Substitutions in a Minibinder Against a TrmB Domain Protein

The target was a transcription regulator TrmB N-terminal domain-containing protein from the Parcubacteria group.

Target sequence: MVVEQLLTIGLSQGESEVYLASLQLGYASVQQIADKAVINRTTAYSYIKNLIAKGLISTEEKVGKQYFIAEKPERLKYFWKKQEEEVKRRKESLDNIMPELESLYNLASGRPSVKLYDINQLDLARDYIVKKRSNNLFNIFNYEHYKGFISKAHVSSLIDSTLNFKALYIAENKVLDRKLHDFIGEDKFALKYLPYNRFNALCEILIADDEIYISRESEMLIINDVVFAKTLQILFHSMWEWAEDF

Starting binder sequence: SMSVDEYFESLPEDVREKIADSPVIRIVLTFLSILEDLAEEKGISPDDPRLREGKEATKNFIKEMSS

In silico complex, binder last:
């Protein structure tokens, strides 16, 4: 039955019956549609309003009277396309928050974990790092690979989120990126130079308390491991002592 | 004390192969390599406390990963 098929595309029983009544009449008052659909006027009007919101019925006023016009059946294709687009948007929203949900799960447990993120989700990963509000941020990066990802807004957010932020700037030449100039002398933030380019396979490593964020061209890896983080911190602080000021 | 290289060579071959393939251990060894090169460039003594601390931390990490 046609009504059963309309149910499968997302109309209710009453909506389907009223829509078919309106379609058979073409141009009708509420009372004519109600009579055709064998329902009372108030019930018919409620379904008509829903069908108008779905773009399947339109309304017109003539000489102070309101009439309802069934739209072409092709409008059902547009209605379904809208439903499909909404489902797609919902899926996208879930994918976008998945890193944060995984982080909350791992935070509660404190257990070692490894996660891989697509680099196209960089803004979500950066927001997660800021929201962690780690006590200490220790960052080492190869400038030649990282320079395209430097964001003044992100650096400012990291500074605001933490108690202590230290960064080692590895480059062949001691030339500070202009985006970082405004942060020199900031409280809680310090930047030092290393004249060394053996770190060319990785873009950035960030040690945020017990979590390690490893960025590459196409991916970010998050490792939550106390022993690994502690080991890297010891090595980082030794390098920091011998690194050059800018 | 025993160097990181001496400790690594003292391990069974199958353990050495597993460690050599570990991305986590490769990152730690990269940090140590940077530290050692920096120390050499600046004429830092091999006995410097910070260099010894870094080498010891690396050795302990490899030991943790191999148990």
């Amino acid at each position: 039955m046609v009504v059963e098929q309309l149910l499968t595309i997302g109309l209710s029983q009453g909506e389907s019956e009223v829509y078919l009544a309106s379609l058979q009449l073409g141009y009708a008052s509420v009372q004519q549609i109600a009579d055709k659909a064998v329902i009372n006027r108030t019930t018919a009007y409620s379904y008509i309003k829903n069908l108008i919101a779905k773009g399947l019925i339109s309304t017109e006023e003539k000489v102070g009277k309101q009439y309802f016009i069934a739209e072409k059946p092709e409008r059902l294709k547009y209605f379904w396309k809208k439903q499909e687009e909404e489902v797609k948007r919902r899926k996208e929203s879930l994918d976008n928050i998945m890193p944060e949900l995984e982080s909350l799960y791992n935070l509660a447990s404190g257990r070692p974990s490894v996660k891989l993120y697509d680099i196209n989700q960089l803004d979500l990963a950066r927001d997660y790092i800021v929201k962690k509000r780690s006590n200490n941020l220790f960052n080492i990066f190869n400038y030649e690979h990282y320079k395209g990802f430097i964001s003044k807004a992100h650096v400012s957010s990291l500074i605001d989120s933490t108690l202590n932020f230290k960064a080692l700037y590895i480059a062949e030449n001691k030339v500070l990126d202009r985006k970082l100039h405004d942060f020199i002398g900031e409280d809680k933030f310090a930047l030092k130079y290393l004249p060394y380019n053996r770190f060319n396979a990785l873009c950035e490593i960030l040690i945020a308390d017990d979590e390690i964020y490893i960025s590459r061209e196409s991916e970010m890896l998050i490792i939550n491991d106390v022993v690994f983080a502690k080991t890297l911190q010891i090595l980082f602080h030794s390098m920091w002592e011998w690194a050059e000021d800018f | 004390s025993m160097s990181v290289d001496e400790y690594f060579e003292s391990l069974p071959e199958d353990v050495r192969e597993k460690i050599a393939d570990s991305p986590v251990i490769r990152i730690v060894l990269t940090f140590l390599s940077i530290l050692e090169d920096l120390a050499e460039e600046k004429g830092i003594s091999p006995d410097d406390p910070r260099l010894r601390e870094g080498k010891e931390a690396t050795k302990n990490f490899i030991k943790e990963m191999s148990s």

All structures and changes in binding described here were computed predictions, and none was checked by experiment.

1. The substitution L35→A, in binder helix 3, left the score essentially unchanged. Leucine had rested against target residues S238, M239 and W242, which alanine hardly reached. Binder L51 gained contact with W242, perhaps offsetting the loss. The parent sequence was retained.

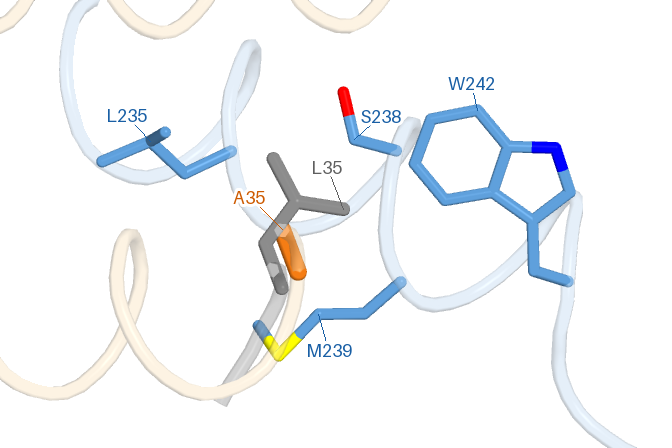
L35→A beside target L235, S238, M239 and W242, with the old side chain gray, the new one orange and target residues blue. Only one of the repeated predictions is pictured each time, with dashes for its possible hydrogen bonds; the discussion ignores those that don't recur across predictions.

2. With I27→T in helix 3, the variant scored level with the parent sequence and was not adopted. The smaller, more polar threonine kept isoleucine's contacts with target F228 and L232 and exchanged I214 for I205. Its branched shape and methyl group probably suited this hydrophobic patch well enough.

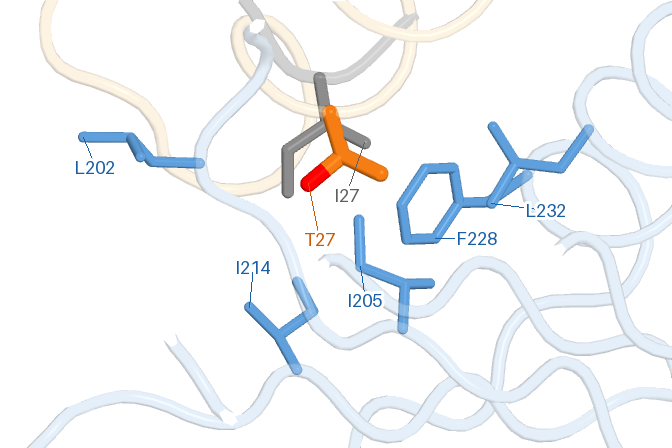
I27→T with target L202, I205, I214, F228 and L232.

3. L35→F was far inferior by the score. Phenylalanine added target L235 to leucine's contacts, but binder I27, V28 and L32 lost their respective contacts with target F228, T231 and L235. The rigid ring may have pushed helix 3 away from the target helix.

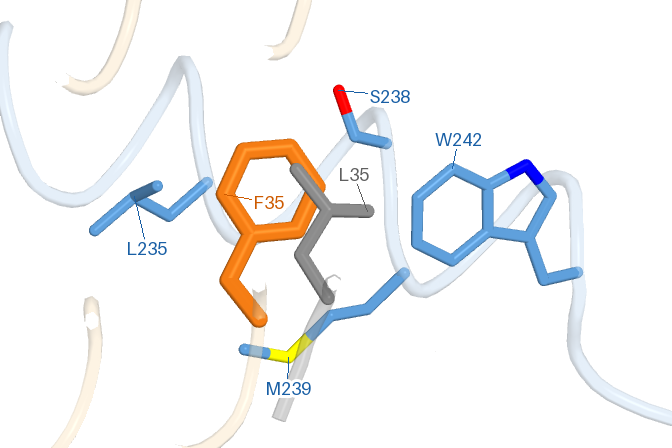
L35→F with target L235, S238, M239 and W242.

4. Combining S33→D and K42→H in helix 3 with F61→L in helix 4 gave an inferior score. Position 33 still only grazed target Y196, and histidine stayed against W242. Leucine kept phenylalanine's contacts with target F228 and T231 but lost V227, while binder L38 parted from target L194. Thinner hydrophobic packing was a plausible cause, although no single substitution could be blamed.

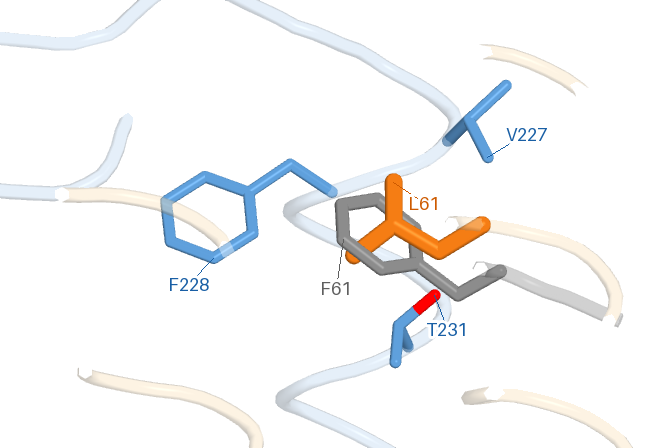
F61→L with target V227, F228 and T231.

5. I44→T, in the loop after helix 3, made no appreciable difference to the score. Threonine touched target W242 as isoleucine had, suggesting that a large hydrophobic group was unnecessary here. The salt bridge from binder R50 to target E241 disappeared without evident cost. The parent sequence stood.

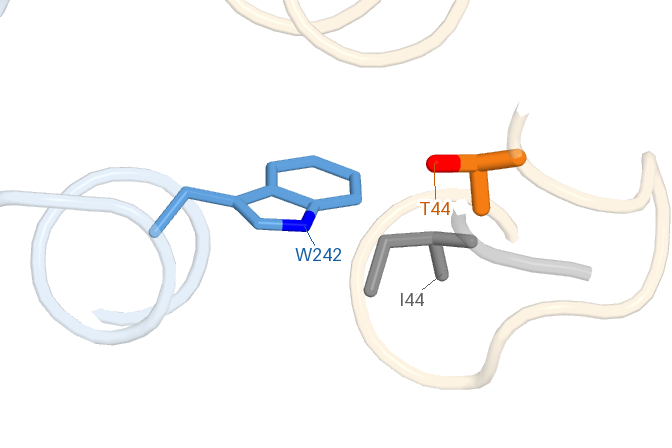
I44→T beside target W242.

6. The variant carrying A57→W in helix 4 was greatly inferior by the score. Alanine had lain against target I234, but with tryptophan the binder could not be placed reliably. The indole ring probably needed more room than the facing helices allowed.

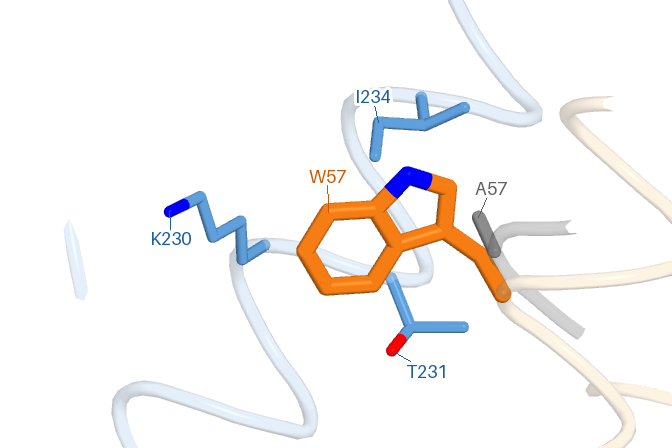
A57→W with target K230, T231 and I234.

7. Together, I27→T and D37→A in helix 3 and E64→Y in helix 4 proved superior by the score. Threonine retained isoleucine's contacts and added target I205. Aspartate's hydrogen bond to target Y196 and salt bridge to R198 gave way to alanine's contact with F199 and a backbone hydrogen bond to R198. Glutamate had scarcely reached target V227, whereas tyrosine lay against it and hydrogen-bonded to D225, a plausible gain from removing a negative charge near an aspartate. I27→T alone had been neutral, which pointed to the other substitutions or to the combination. All three entered the parent sequence.

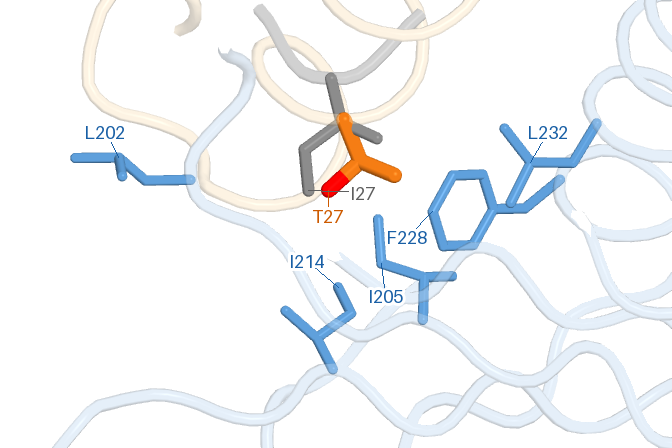
I27→T with target L202, I205, I214, F228 and L232.

8. A markedly inferior score followed P23→E in helix 3, D48→L in the loop and R50→T in helix 4. Glutamate kept proline's contact with target L221 and formed a salt bridge to R216. Leucine, however, lost aspartate's contact with target W242, as did the neighboring binder K42. Threonine still touched W242 and made a backbone hydrogen bond to S238, but lacked arginine's reach to E241. Looser packing around W242 may have outweighed the new charge pair.

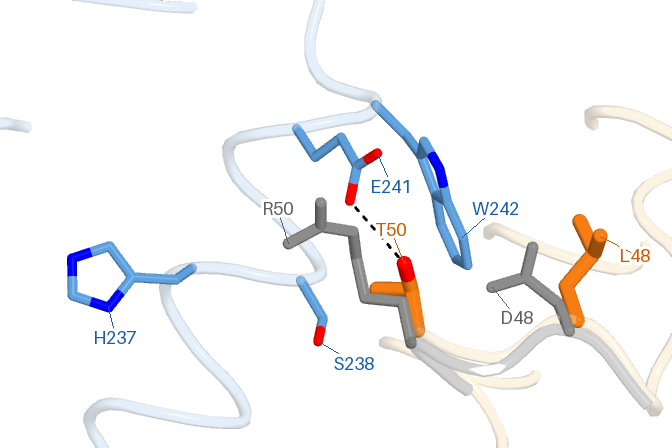
R50→T and D48→L with target H237, S238, E241 and W242.

9. L35→R, L38→F and K42→R, all in helix 3, made the variant far inferior by the score. R35 hydrogen-bonded to target S238 but brought a charge among L235, M239 and W242. F38 gained target P195 while losing leucine's contacts with F199 and M239, and R42 left W242 for a salt bridge with target E244. The new polar bonds apparently could not make up for the disturbed hydrophobic packing.

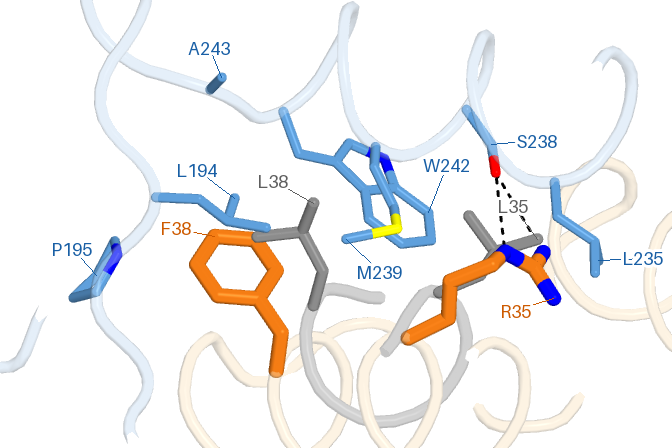
L38→F and L35→R with target L194, P195, L235, S238, M239, W242 and A243.

10. The score for F31→R and E40→N in helix 3, with E53→I in helix 4, was also far inferior. Phenylalanine had sat among target I140, I205, I207, L232, L235 and M239. The binder now took a different pose, with R31 forming a salt bridge to target D225. Position 40 lost its salt bridge to target R198, and position 53 moved from I234 to I214 and R216. The cost of burying a charge in the hydrophobic pocket was the likeliest explanation, although F31→R was not tested alone.

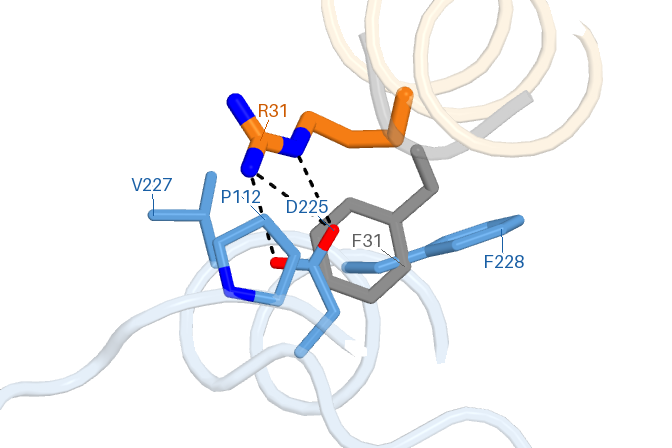
F31→R with target P112, D225, V227 and F228, with the old binder laid onto the new pose.

11. L38→M in helix 3 was neither superior nor inferior by the score. Methionine, flexible and similar in size to leucine, preserved the contacts with target L194, F199, M239 and W242 and added A243. The extra reach brought no clear benefit, and leucine was kept.

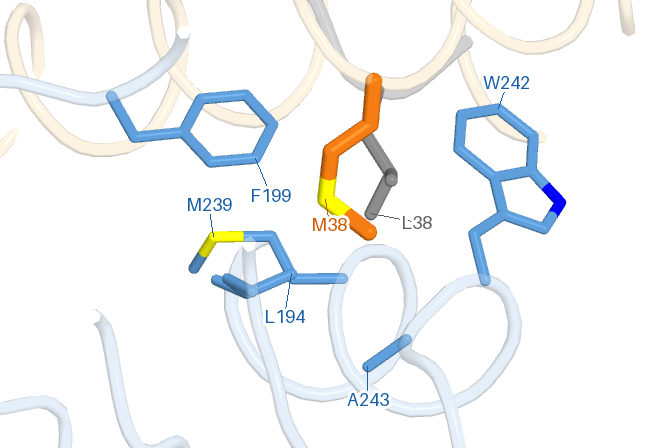
L38→M with target L194, F199, M239, W242 and A243.

12. L38→V and E40→Q in helix 3, joined by F61→W in helix 4, were inferior by a wide margin in score. No dependable binding arrangement emerged, so the new contacts were unknown. The substitutions shortened a hydrophobic side chain, removed the charge paired with target R198, and enlarged the ring facing V227, F228 and T231. This variant could not separate their effects.

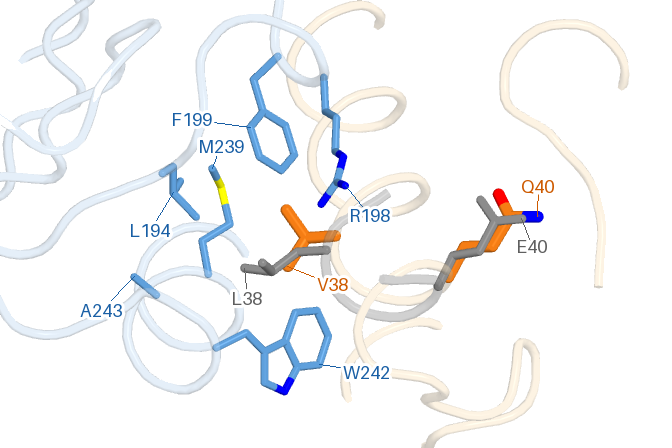
L38→V and E40→Q with target L194, R198, F199, M239, W242 and A243.

13. A37→G and A39→K in helix 3, with G54→I in helix 4, scored about the same as the parent sequence, which was retained. Glycine largely withdrew from target R198 and F199, and lysine from W242. Isoleucine reached target L235, S238 and W242, where the original glycine had only skimmed the surface. These gains and losses may have cancelled.

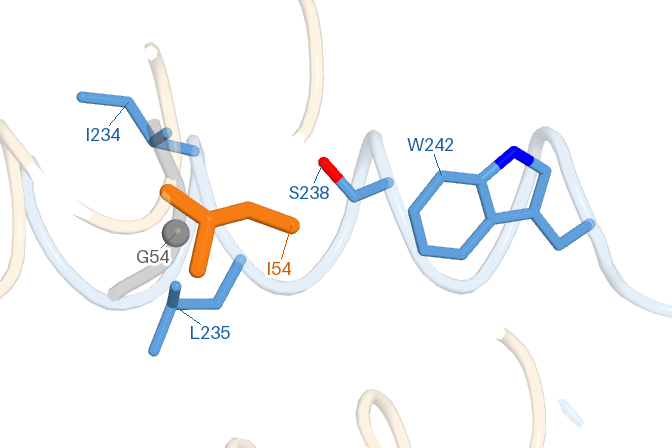
G54→I with target I234, L235, S238 and W242.

14. V24→R in helix 3 was superior by the score. Arginine maintained valine's contact with target F228, added I223 and formed a salt bridge with D225. Its long aliphatic stem could presumably cover the hydrophobic rim while its charged tip reached the acidic loop. R24 was carried into the parent sequence.

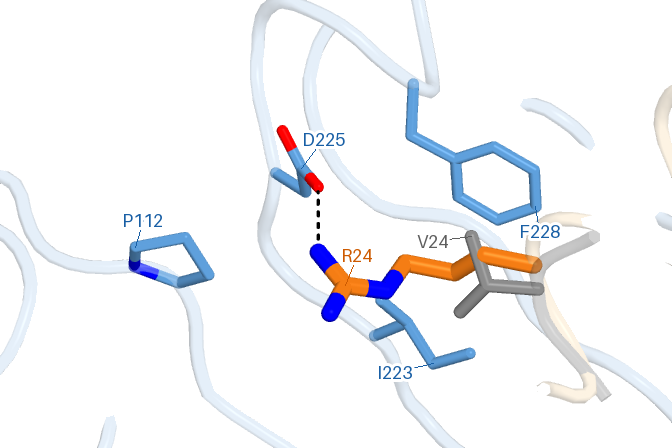
V24→R with target P112, I223, D225 and F228.

15. P23→I in helix 3, together with G54→Q and A57→N in helix 4, returned an inferior score. Isoleucine touched target L221 as proline had, and glutamine gained contact with L235 and a hydrogen bond to S238. Asparagine, unlike alanine, hardly met target I234. Binder T27 and L38 lost target I205 and F199, respectively. New contacts near the binder's N-terminus apparently did not compensate for these losses.

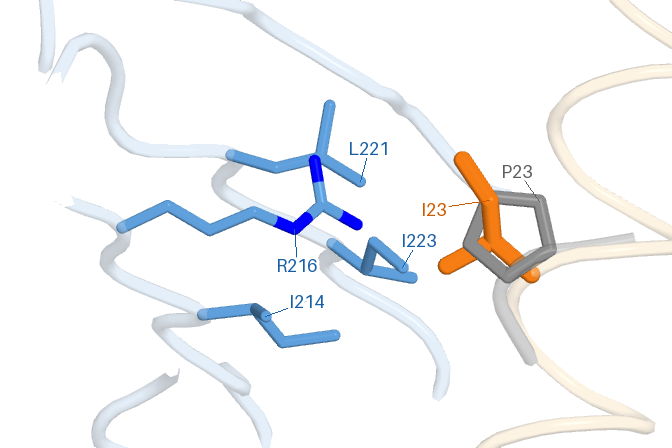
P23→I with target I214, R216, L221 and I223.

16. The score was indifferent to A37→L in helix 3. Leucine kept alanine's contact with target F199 and extended to R198. This site beside a target loop seemed to accept more bulk without rewarding it, and alanine remained.

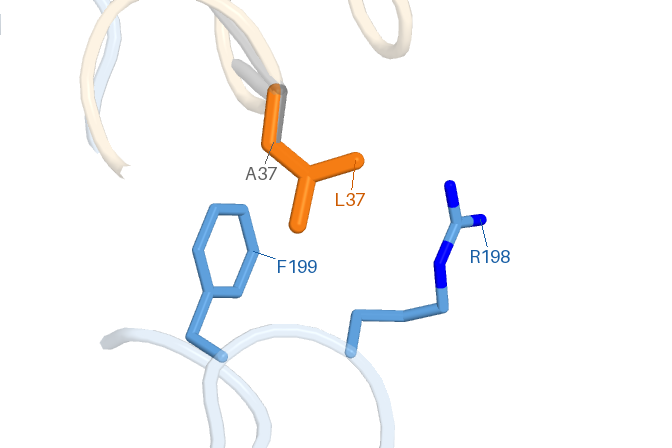
A37→L with target R198 and F199.

17. L38→V, now alone in helix 3, was comparable to the parent sequence by the score and was not adopted. The shorter valine held target L194 and W242 but gave up F199 and M239. This tolerance suggested that variant 12 had suffered from E40→Q, F61→W or the combination, although its parent sequence had lacked R24.

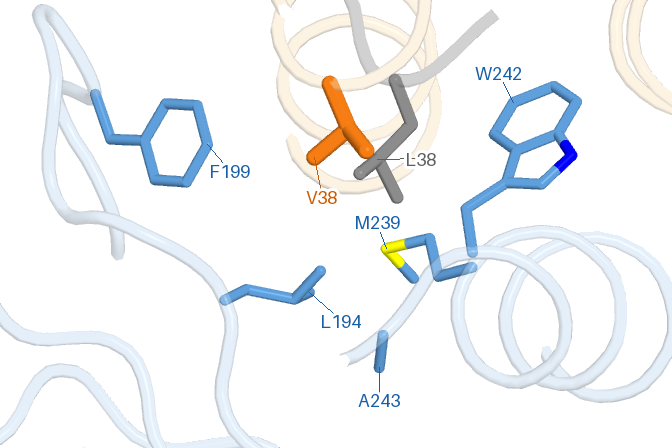
L38→V with target L194, F199, M239, W242 and A243.

18. I44→A in the loop produced an equivalent score. Even alanine remained against target W242, consistent with the earlier tolerance of threonine. Binder R50 regained its salt bridge to target E241 and backbone hydrogen bond to S238 without evident benefit. The parent sequence was kept.

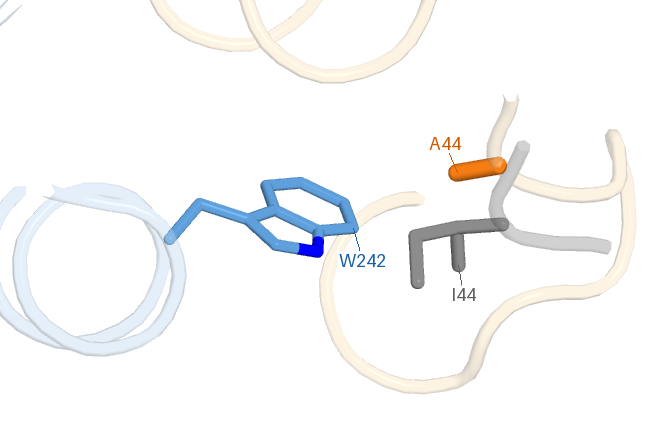
I44→A beside target W242.

The best design overall was variant 14, which carried V24→R, I27→T, D37→A and E64→Y. It was superior to the starting binder by the score, and its interface was predicted with confidence.

Final binder sequence: SMSVDEYFESLPEDVREKIADSPRIRTVLTFLSILEALAEEKGISPDDPRLREGKEATKNFIKYMSS

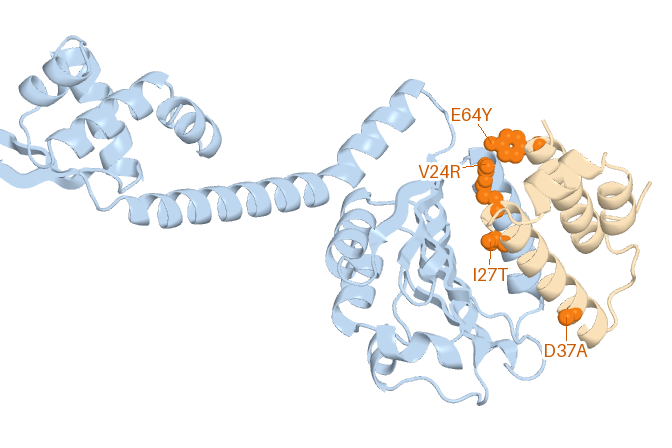
The final complex, with the target pale blue, the binder pale orange and side chains that differ from the start shown as orange spheres.

For this target, the predictions favored a hydrophobic center on binder helix 3, with F31 in the pocket between the target's strands and helix, and T27 or I27 beside it. Positions 35 and 38, facing target W242, accepted small or medium nonpolar side chains: leucine or alanine at 35, and leucine, methionine or valine at 38. On helix 4, the favored residues were a small A57 against target I234 and F61 against V227, F228 and T231. At the edge, target D225 was best served by R24, with Y64 supplying a hydrogen bond whose individual value was not isolated. Binder positions 37 and 44 were permissive.

The predictions argued against an aromatic ring at binder position 35 and tryptophan at 57. Less certainly, because the substitutions came in groups, they disfavored arginine at 31 or 35, replacement of F61, and changing D48 and R50 near target W242. Added polar bonds appeared useful only when the hydrophobic packing was preserved.